The target is the bacterial UPF0102 protein DFR74_101721.

Target sequence: MGDARRVADKQALGAYGEELAARYLVAAGMEIVARNWRCRYGELDLIARTSDTTAFVEVKTRTGFGFGTPAEAVTFAKQQRIRRLALLWLAEQDGPWRRIRFDVVSVLIIRGRQPEVRHLEAVF

Starting nanobody, numbered sequentially along the chain: QWQLVESGGGLVQAGGSLRLSCTASGFLSEFAMMGWYRQTAGNEREWVAFITSDGITKYADSVKGRFTISRDNAKNTVYLQMNSLKPEDTAVYYCATNDLSYGGEVSWGQGTPVTVSS

Modelled complex:
């Protein structure tokens, strides 16, 4: 019971962070073309697009300060997984290949504050 | 930044076959796609087919069943076998690569013309 509730709370927070990230990217002029795209190898959080670029966006949601690892960091293993997932998503698309970019959106949610959203372009 | 060298274009009668080749002069990672586009005068380039380094292939509906894309990874070469050619297949055919390890920018060849006459 406690573990199921804790998992549900974390999932809800992640979903909220992803919604905030999506809104931020749209406000910055990008089109969201997919959310939580899944295949047998994993999931891509957001796929966003401009006229000349497709960005595969990893969303990092956190609720505290003082972590040792920068919030924006994506491990090398995760980077490679994201590249493979992006390749598989691109394999499903028709039309021209745009420039491809791998971004991070960091969302900081602290009670009593407005969420802080940071978009880091072309992190890897 | 790959330099792409295409060959195999030419004039062929409807119902005939051609085989296009494209060789990339650089190293392509396991996250590379190679493929073919085509263009007629006054139109945007139309995607035809692609292949990943893993051998996943995809075809435009207009060529499915008639064209086969294949890849020799050791030679960094992609082939397009074009069978049952129609006059509507007349175009300049462009080789393209997109390697996600290097920012995912598309590199283009110079194009090889294909003319299918009735």
């Amino acid at each position: 019971m406690g573990d199921a509730r804790r998992v549900a709370d974390k999932q809800a927070l992640g979903a909220y962070g992803e919604e905030l990230a999506a809104r931020y990217l749209v406000a910055a002029g990008m089109e969201i073309v997919a959310r939580n795209w899944r295949c047998r190898y994993g999931e891509l959080d957001l796929i966003a697009r401009t006229s000349d670029t497709t960005a595969f966006v990893e969303v990092k949601t956190r609720t505290g300060f003082g972590f040792g690892t920068p919030a924006e960091a994506v491990t090398f293993a995760k980077q490679q997984r994201i590249r493979r997932l992006a390749l598989l998503w691109l394999a499903e698309q028709d039309g021209p290949w745009r420039r491809i970019r791998f971004d991070v959106v960091s969302v900081l949610i602290i009670r009593g504050r407005q969420p802080e959203v940071r978009h880091l372009e072309a992190v890897f | 930044q790959w330099q792409l060298v295409e060959s195999g274009g030419g004039l062929v009668q409807a119902g005939g076959s051609l085989r296009l080749s494209c060789t990339a002069s650089g190293f392509l990672s396991e996250f590379a796609m190679m493929g073919w586009y085509r263009q007629t005068a006054g139109n945007e380039r139309e995607w035809v087919a692609f292949i990943t380094s893993d051998g996943i292939t995809k075809y435009a509906d207009s060529v499915k069943g008639r064209f086969t894309i294949s890849r020799d990874n050791a030679k960094n070469t992609v082939y397009l076998q074009m069978n049952s050619l129609k006059p509507e297949d007349t175009a300049v055919y462009y080789c393209a690569t997109n390697d996600l390890s290097y920012g995912g920018e598309v590199s283009w060849g110079q194009g090889t013309p294909v003319t299918v006459s009735s």

All structures and binding outcomes here are a model's predictions, not measurements.

Problem 1. The binder's Phe31, in CDR1, lies against Gln80, Arg83 and Arg84 on a target helix. What does Phe31Glu do?

Solution. Predicted affinity is far lower, and the model cannot place the binder reliably. Glutamate might seem suited to the arginines, but their long side chains probably serve here as a packing surface for the ring.

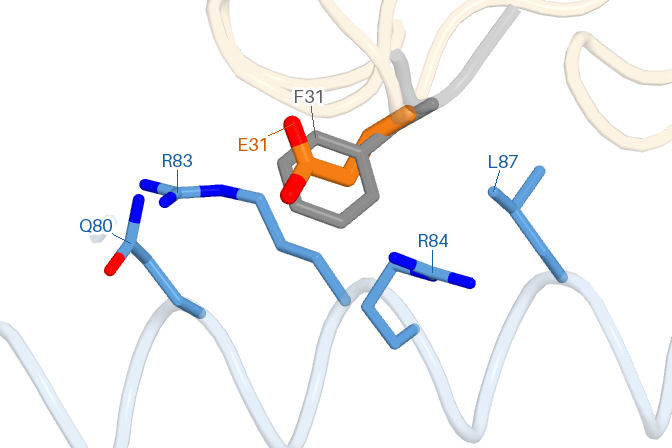
Phe31Glu, with the old side chain gray, the new one orange, and target residues Gln80, Arg83, Arg84 and Leu87 blue. Throughout, dashed lines are the polar contacts of just the one model drawn; the description keeps to bonds found in a majority of the models.

Problem 2. Ile56 in CDR2 only grazes the target's Leu88 and Ala91. How does Ile56Leu fare?

Solution. The predicted effect is about neutral, so the starting design stays. Leucine rests on the target's Ala91, apparently an even trade between similar side chains.

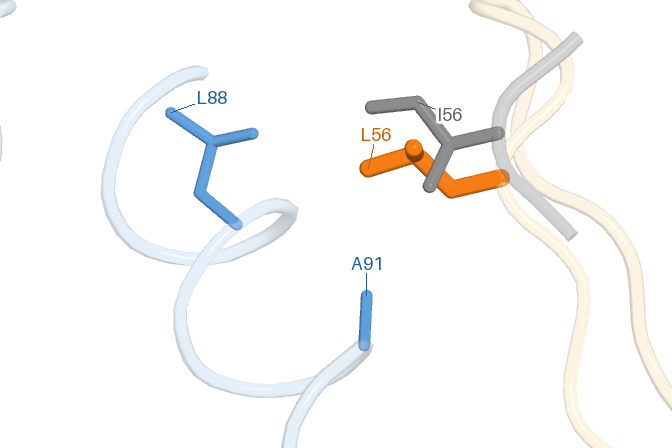
Ile56Leu beside target residues Leu88 and Ala91.

Problem 3. Met33 in CDR1 covers the target's Leu87, Leu90 and Trp97. What follows from Met33Lys?

Solution. This variant is predicted to bind worse. Lysine keeps the tryptophan contact but loses the leucines, probably leaving this hydrophobic patch less well covered.

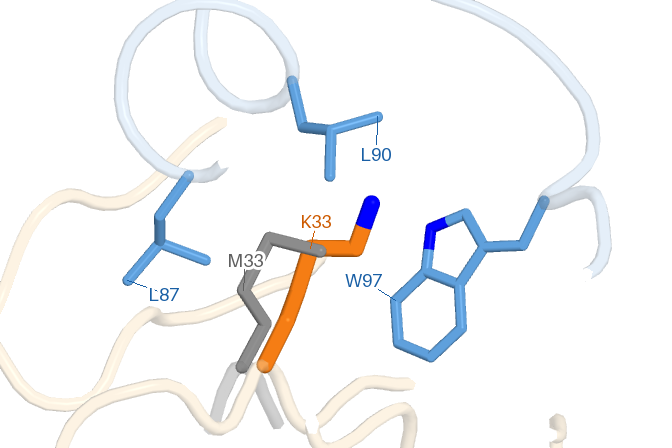
Met33Lys with target residues Leu87, Leu90 and Trp97.

Problem 4. Asn98 in CDR3 leans on the target's Trp97. What happens with Asn98Gly?

Solution. There is a predicted loss. Glycine hardly reaches Trp97, and the binder shifts. Its Trp47 gains contacts with the target's Ala91 and Glu92, but its Met33 leaves the target's Leu90, and its Tyr37 loses both the target's Pro96 and a hydrogen bond to the Trp97 backbone. The asparagine may help seat the binder.

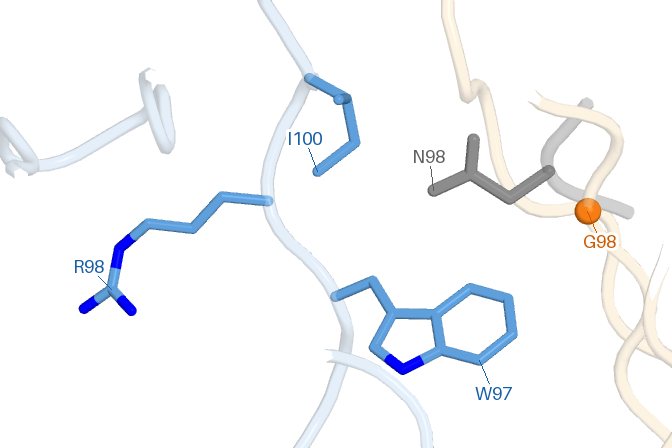
Asn98Gly near target residues Trp97, Arg98 and Ile100.

Problem 5. Asp54 in CDR2 has no consistent contact with the target. Does Asp54Tyr make a difference?

Solution. Predicted affinity is about the same, and the change is not kept. Tyrosine lies against the target's Arg84 and Leu87; the contacts do not explain why this brings no benefit.

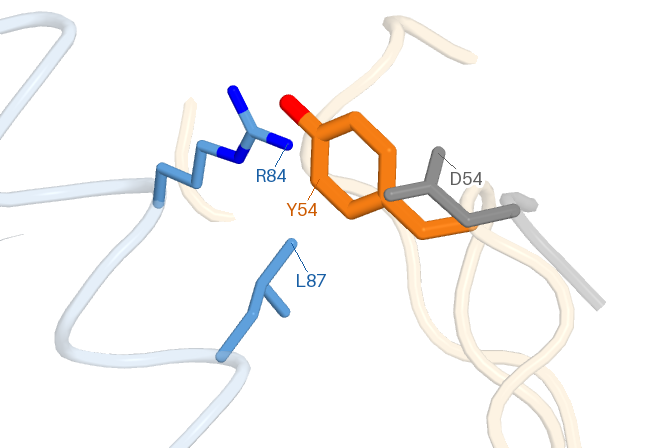
Asp54Tyr with target residues Arg84 and Leu87.

Problem 6. Glu30 in CDR1 forms a salt bridge with the target's Arg84. What is the effect of Glu30Ser?

Solution. The variant is predicted to bind about equally well, and glutamate stays. Serine only brushes the target's Arg84 and Leu87. The bridge seems dispensable, perhaps because water competes for both charges.

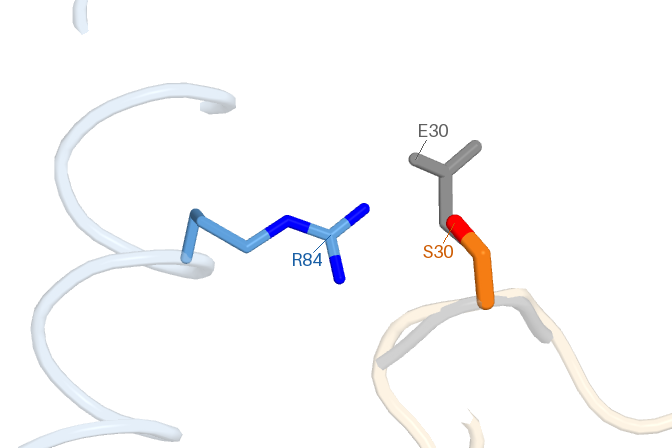
Glu30Ser beside target residue Arg84.

Problem 7. This trial returns to the binder's Phe31, against the target's Gln80, Arg83 and Arg84. How does Phe31Asn compare?

Solution. The predicted loss is large. Asparagine retains only the Arg83 contact. Since it is uncharged, the missing ring is a likelier common cause for this result and glutamate's than charge is.

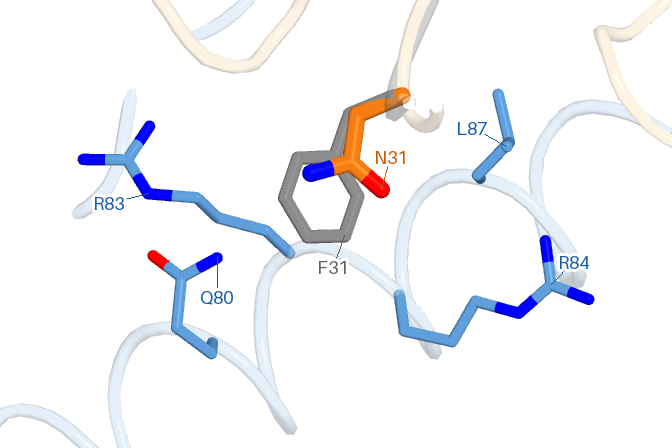
Phe31Asn with target residues Gln80, Arg83, Arg84 and Leu87.

Problem 8. Phe50 in CDR2 touches the target's Ala91 and Trp97. What does Phe50Thr do?

Solution. Predicted affinity is higher, making this the best design so far. Threonine both touches Trp97 and hydrogen-bonds to it, while the binder's Trp47 gains contact with the target's Pro96. A small side chain with a hydroxyl may let this target loop settle more snugly.

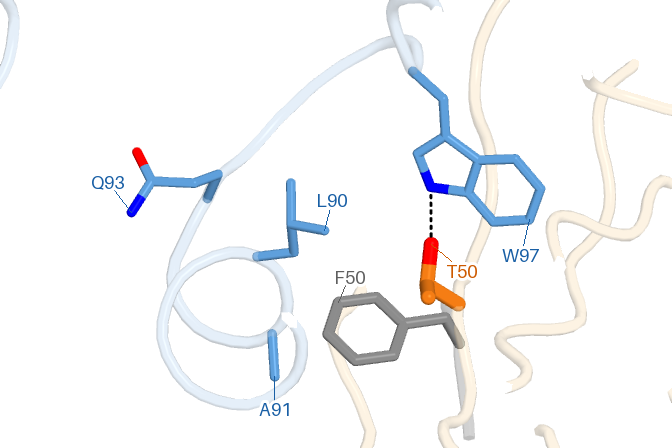
Phe50Thr among target residues Leu90, Ala91, Gln93 and Trp97.

Problem 9. With Thr50 in place, the binder's Phe31 still meets the target's Gln80, Arg83 and Arg84. What about Phe31Arg?

Solution. The predicted effect is strongly negative. Arginine keeps only the Arg83 contact. The binder's Asp54 loses a salt bridge that it makes to the target's Arg84 in the best design so far, and the binder's Ala96 leaves the target's Trp97. Charge repulsion may compound the loss of the ring.

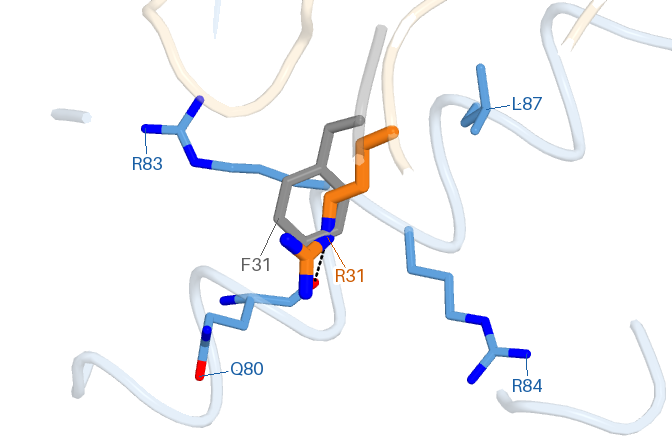
Phe31Arg with target residues Gln80, Arg83, Arg84 and Leu87.

Problem 10. The binder's Asn98 still rests on the target's Trp97. How does Asn98Gly fare in the Thr50 design?

Solution. Predicted affinity is again lower. Glycine scarcely touches Trp97, which also loses its hydrogen bond to the binder's Thr50 and its contact with the binder's Ala96. The backbone hydrogen bond between binder Gly104 and target Ile100 goes too, suggesting that a side chain at 98 steadies CDR3.

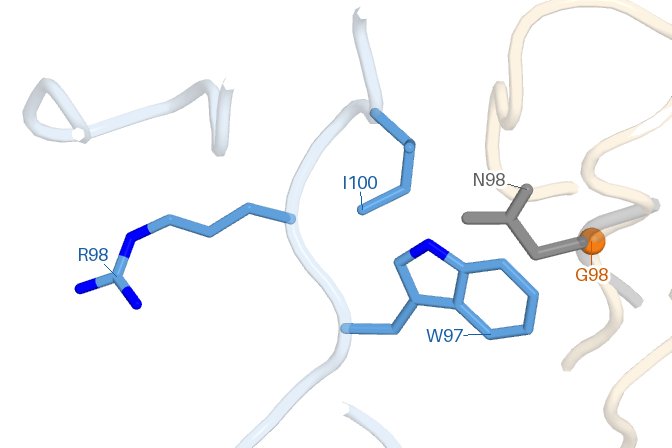
Asn98Gly with target residues Trp97, Arg98 and Ile100.

Problem 11. Leu100 in CDR3 nestles among the target's Ala86, Leu87, Leu90, Ile100 and Phe102, and its backbone hydrogen-bonds to the target's Arg83. What follows from Leu100Asp?

Solution. The variant is predicted to bind far worse, and no dependable bound arrangement emerges. Burying a carboxylate in this hydrophobic pocket would probably strip away its water with little compensation.

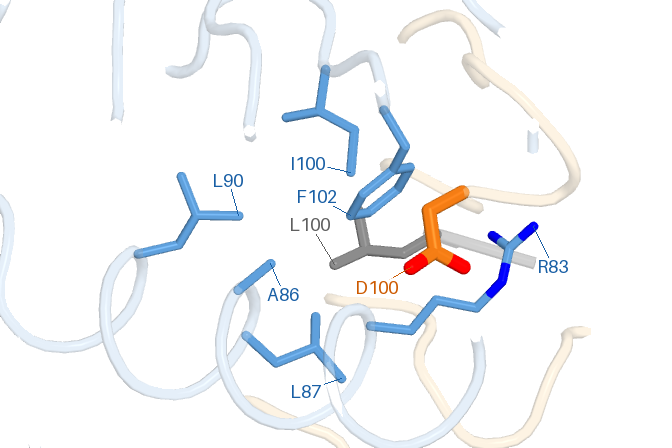
Leu100Asp with target residues Arg83, Ala86, Leu87, Leu90, Ile100 and Phe102.

Problem 12. Gly104 in CDR3 hydrogen-bonds, backbone to backbone, with Ile100 on a target strand. What does Gly104Phe do?

Solution. It brings a predicted loss. Phenylalanine touches the target's Ile100, Arg101 and Ala122, and binder Lys58 reaches target Gln93. However, the backbone hydrogen bond disappears, as does the one between binder Thr50 and target Trp97. Glycine probably permits a close approach worth more than the added packing.

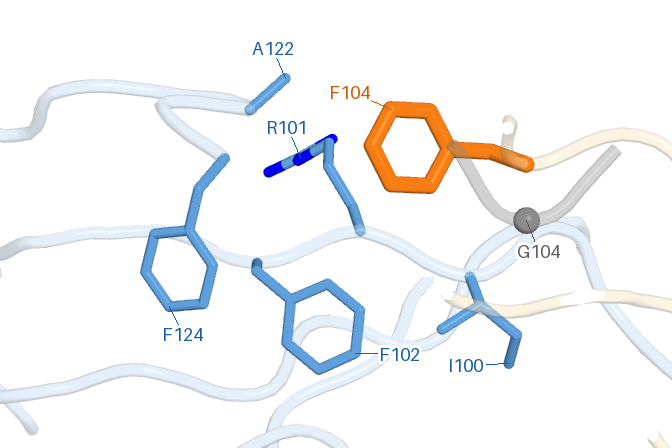
Gly104Phe near target residues Ile100, Arg101, Phe102, Ala122 and Phe124.

Problem 13. The binder's Met33 spans the target's Leu87, Leu90 and Trp97. How does Met33Arg compare?

Solution. The predicted effect is positive, and the change is carried forward. Arginine keeps methionine's partners. Binder Thr52 gains contact with target Ala91, although binder Trp47 leaves target Pro96. Unlike lysine, arginine ends in a flat group that may lie well against tryptophan, but the contacts alone do not establish why it outdoes methionine.

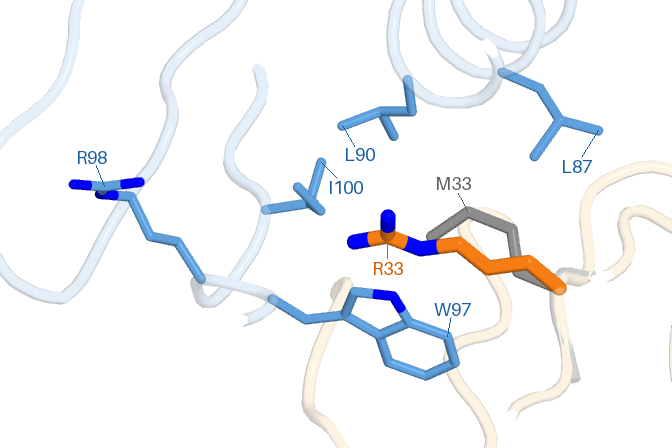
Met33Arg among target residues Leu87, Leu90, Trp97, Arg98 and Ile100.

Problem 14. The binder's Arg33 now covers the target's Leu87, Leu90 and Trp97. What happens with Arg33Lys?

Solution. Predicted affinity is lower. Lysine once more touches only the tryptophan. With the charge unchanged, reach and shape are the likely difference.

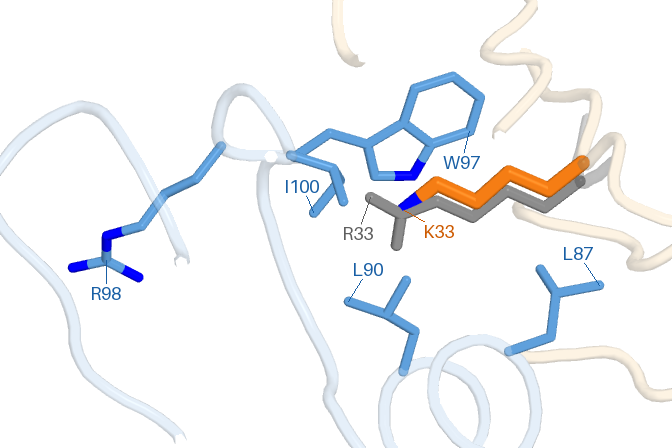
Arg33Lys with target residues Leu87, Leu90, Trp97, Arg98 and Ile100.

Problem 15. The binder's Thr50 sits against the target's Trp97 and hydrogen-bonds to it. What is the effect of Thr50Ile?

Solution. A large predicted loss results. Isoleucine still touches Trp97 but cannot make the hydrogen bond. Binder Thr52 parts from target Leu87 and Ala91, though binder Phe31 picks up Leu87. Both isoleucine and phenylalanine trail threonine, so its hydroxyl, its small size or both probably matter.

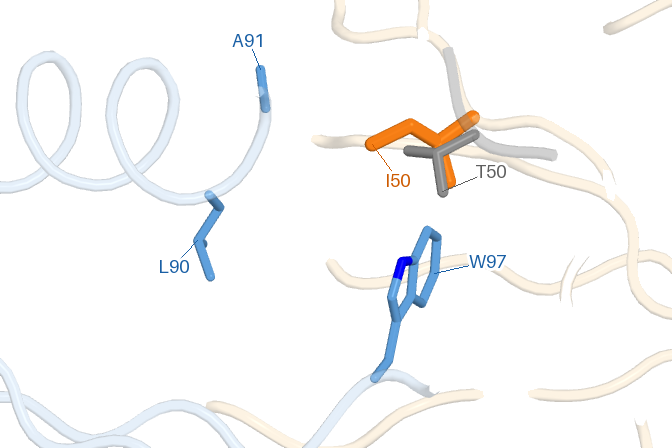
Thr50Ile beside target residues Leu90, Ala91 and Trp97.

Problem 16. The binder's Asn98 lies against the target's Trp97. What does Asn98Gln do?

Solution. This variant is predicted to bind better and becomes the best design so far. Glutamine keeps the Trp97 contact and adds a hydrogen bond to the backbone of the target's Arg98. Its extra methylene probably brings the amide within reach.

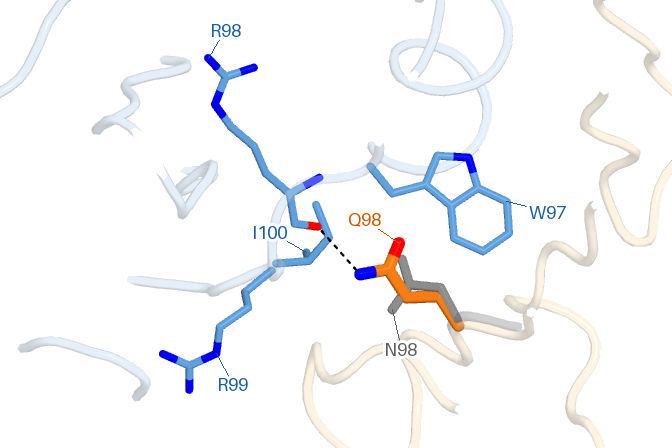
Asn98Gln with target residues Trp97, Arg98, Arg99 and Ile100.

Problem 17. The binder's Gln98 touches the target's Trp97 and hydrogen-bonds to the target's Arg98 backbone. How does Gln98His fare?

Solution. The predicted effect is negative. Histidine contacts the target's Trp97 and Ile100 but lacks the hydrogen bond. Packing is also lost between binder Thr52 and target Ala91, and between binder Leu100 and target Arg83. The rigid ring may be unable to aim a polar group as glutamine does.

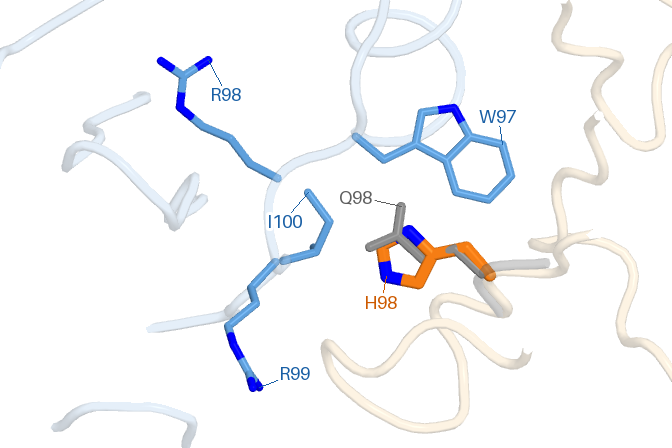
Gln98His with target residues Trp97, Arg98, Arg99 and Ile100.

Problem 18. In the best design so far, Ile56 rests on the target's Ala91. What follows from Ile56Arg?

Solution. Predicted affinity is essentially unchanged, so isoleucine stays. Arginine also meets Ala91, while binder Lys58 loses contact with target Gln93. Together with the leucine trial, this suggests a tolerant position at the edge of the interface.

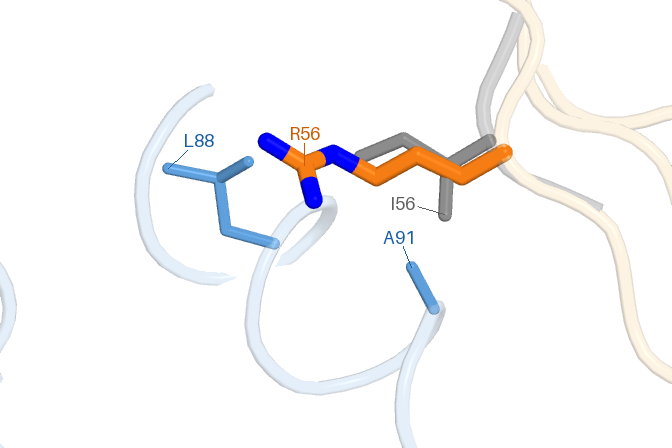
Ile56Arg beside target residues Leu88 and Ala91.

The best design overall carries Met33Arg, Phe50Thr and Asn98Gln. It is predicted to bind far better than the starting design, and its interface is modelled with confidence.

Final sequence: QWQLVESGGGLVQAGGSLRLSCTASGFLSEFARMGWYRQTAGNEREWVATITSDGITKYADSVKGRFTISRDNAKNTVYLQMNSLKPEDTAVYYCATQDLSYGGEVSWGQGTPVTVSS

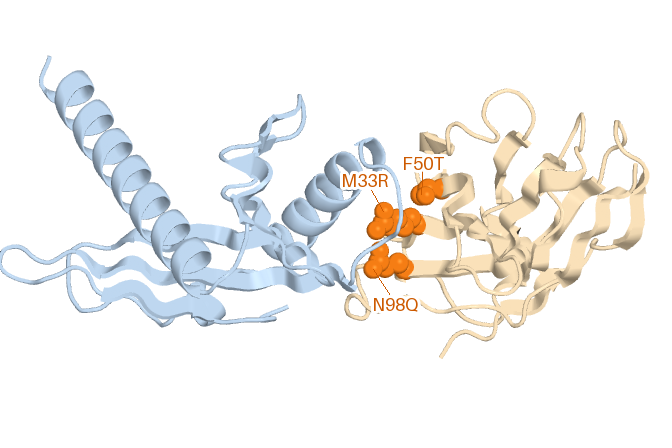
The final complex, with the target pale blue, the binder pale orange, and side chains that differ from the start as orange spheres.

The predictions favor a binder that covers the target's helix from Gln80 to Ala91, surrounds Trp97 in the following loop, and meets the strand at Ile100. Against the helix, they favor phenylalanine at binder position 31 and a hydrophobic leucine at binder position 100. Around the target's Trp97, they favor a long arginine at binder position 33 that also reaches the helix's leucines, a small hydrogen-bonding threonine at 50, and a glutamine at 98 that reaches the target's backbone. At the strand, glycine at binder position 104 preserves the backbone pairing.

The changes to avoid in the binder, by these predictions, are polar or charged replacements at 31, aspartate at 100, lysine at 33, larger nonpolar side chains at 50, glycine or histidine at 98, and a bulky ring at 104. Binder positions 30, 54 and 56 appear indifferent to the changes tried, even where a contact is gained or lost.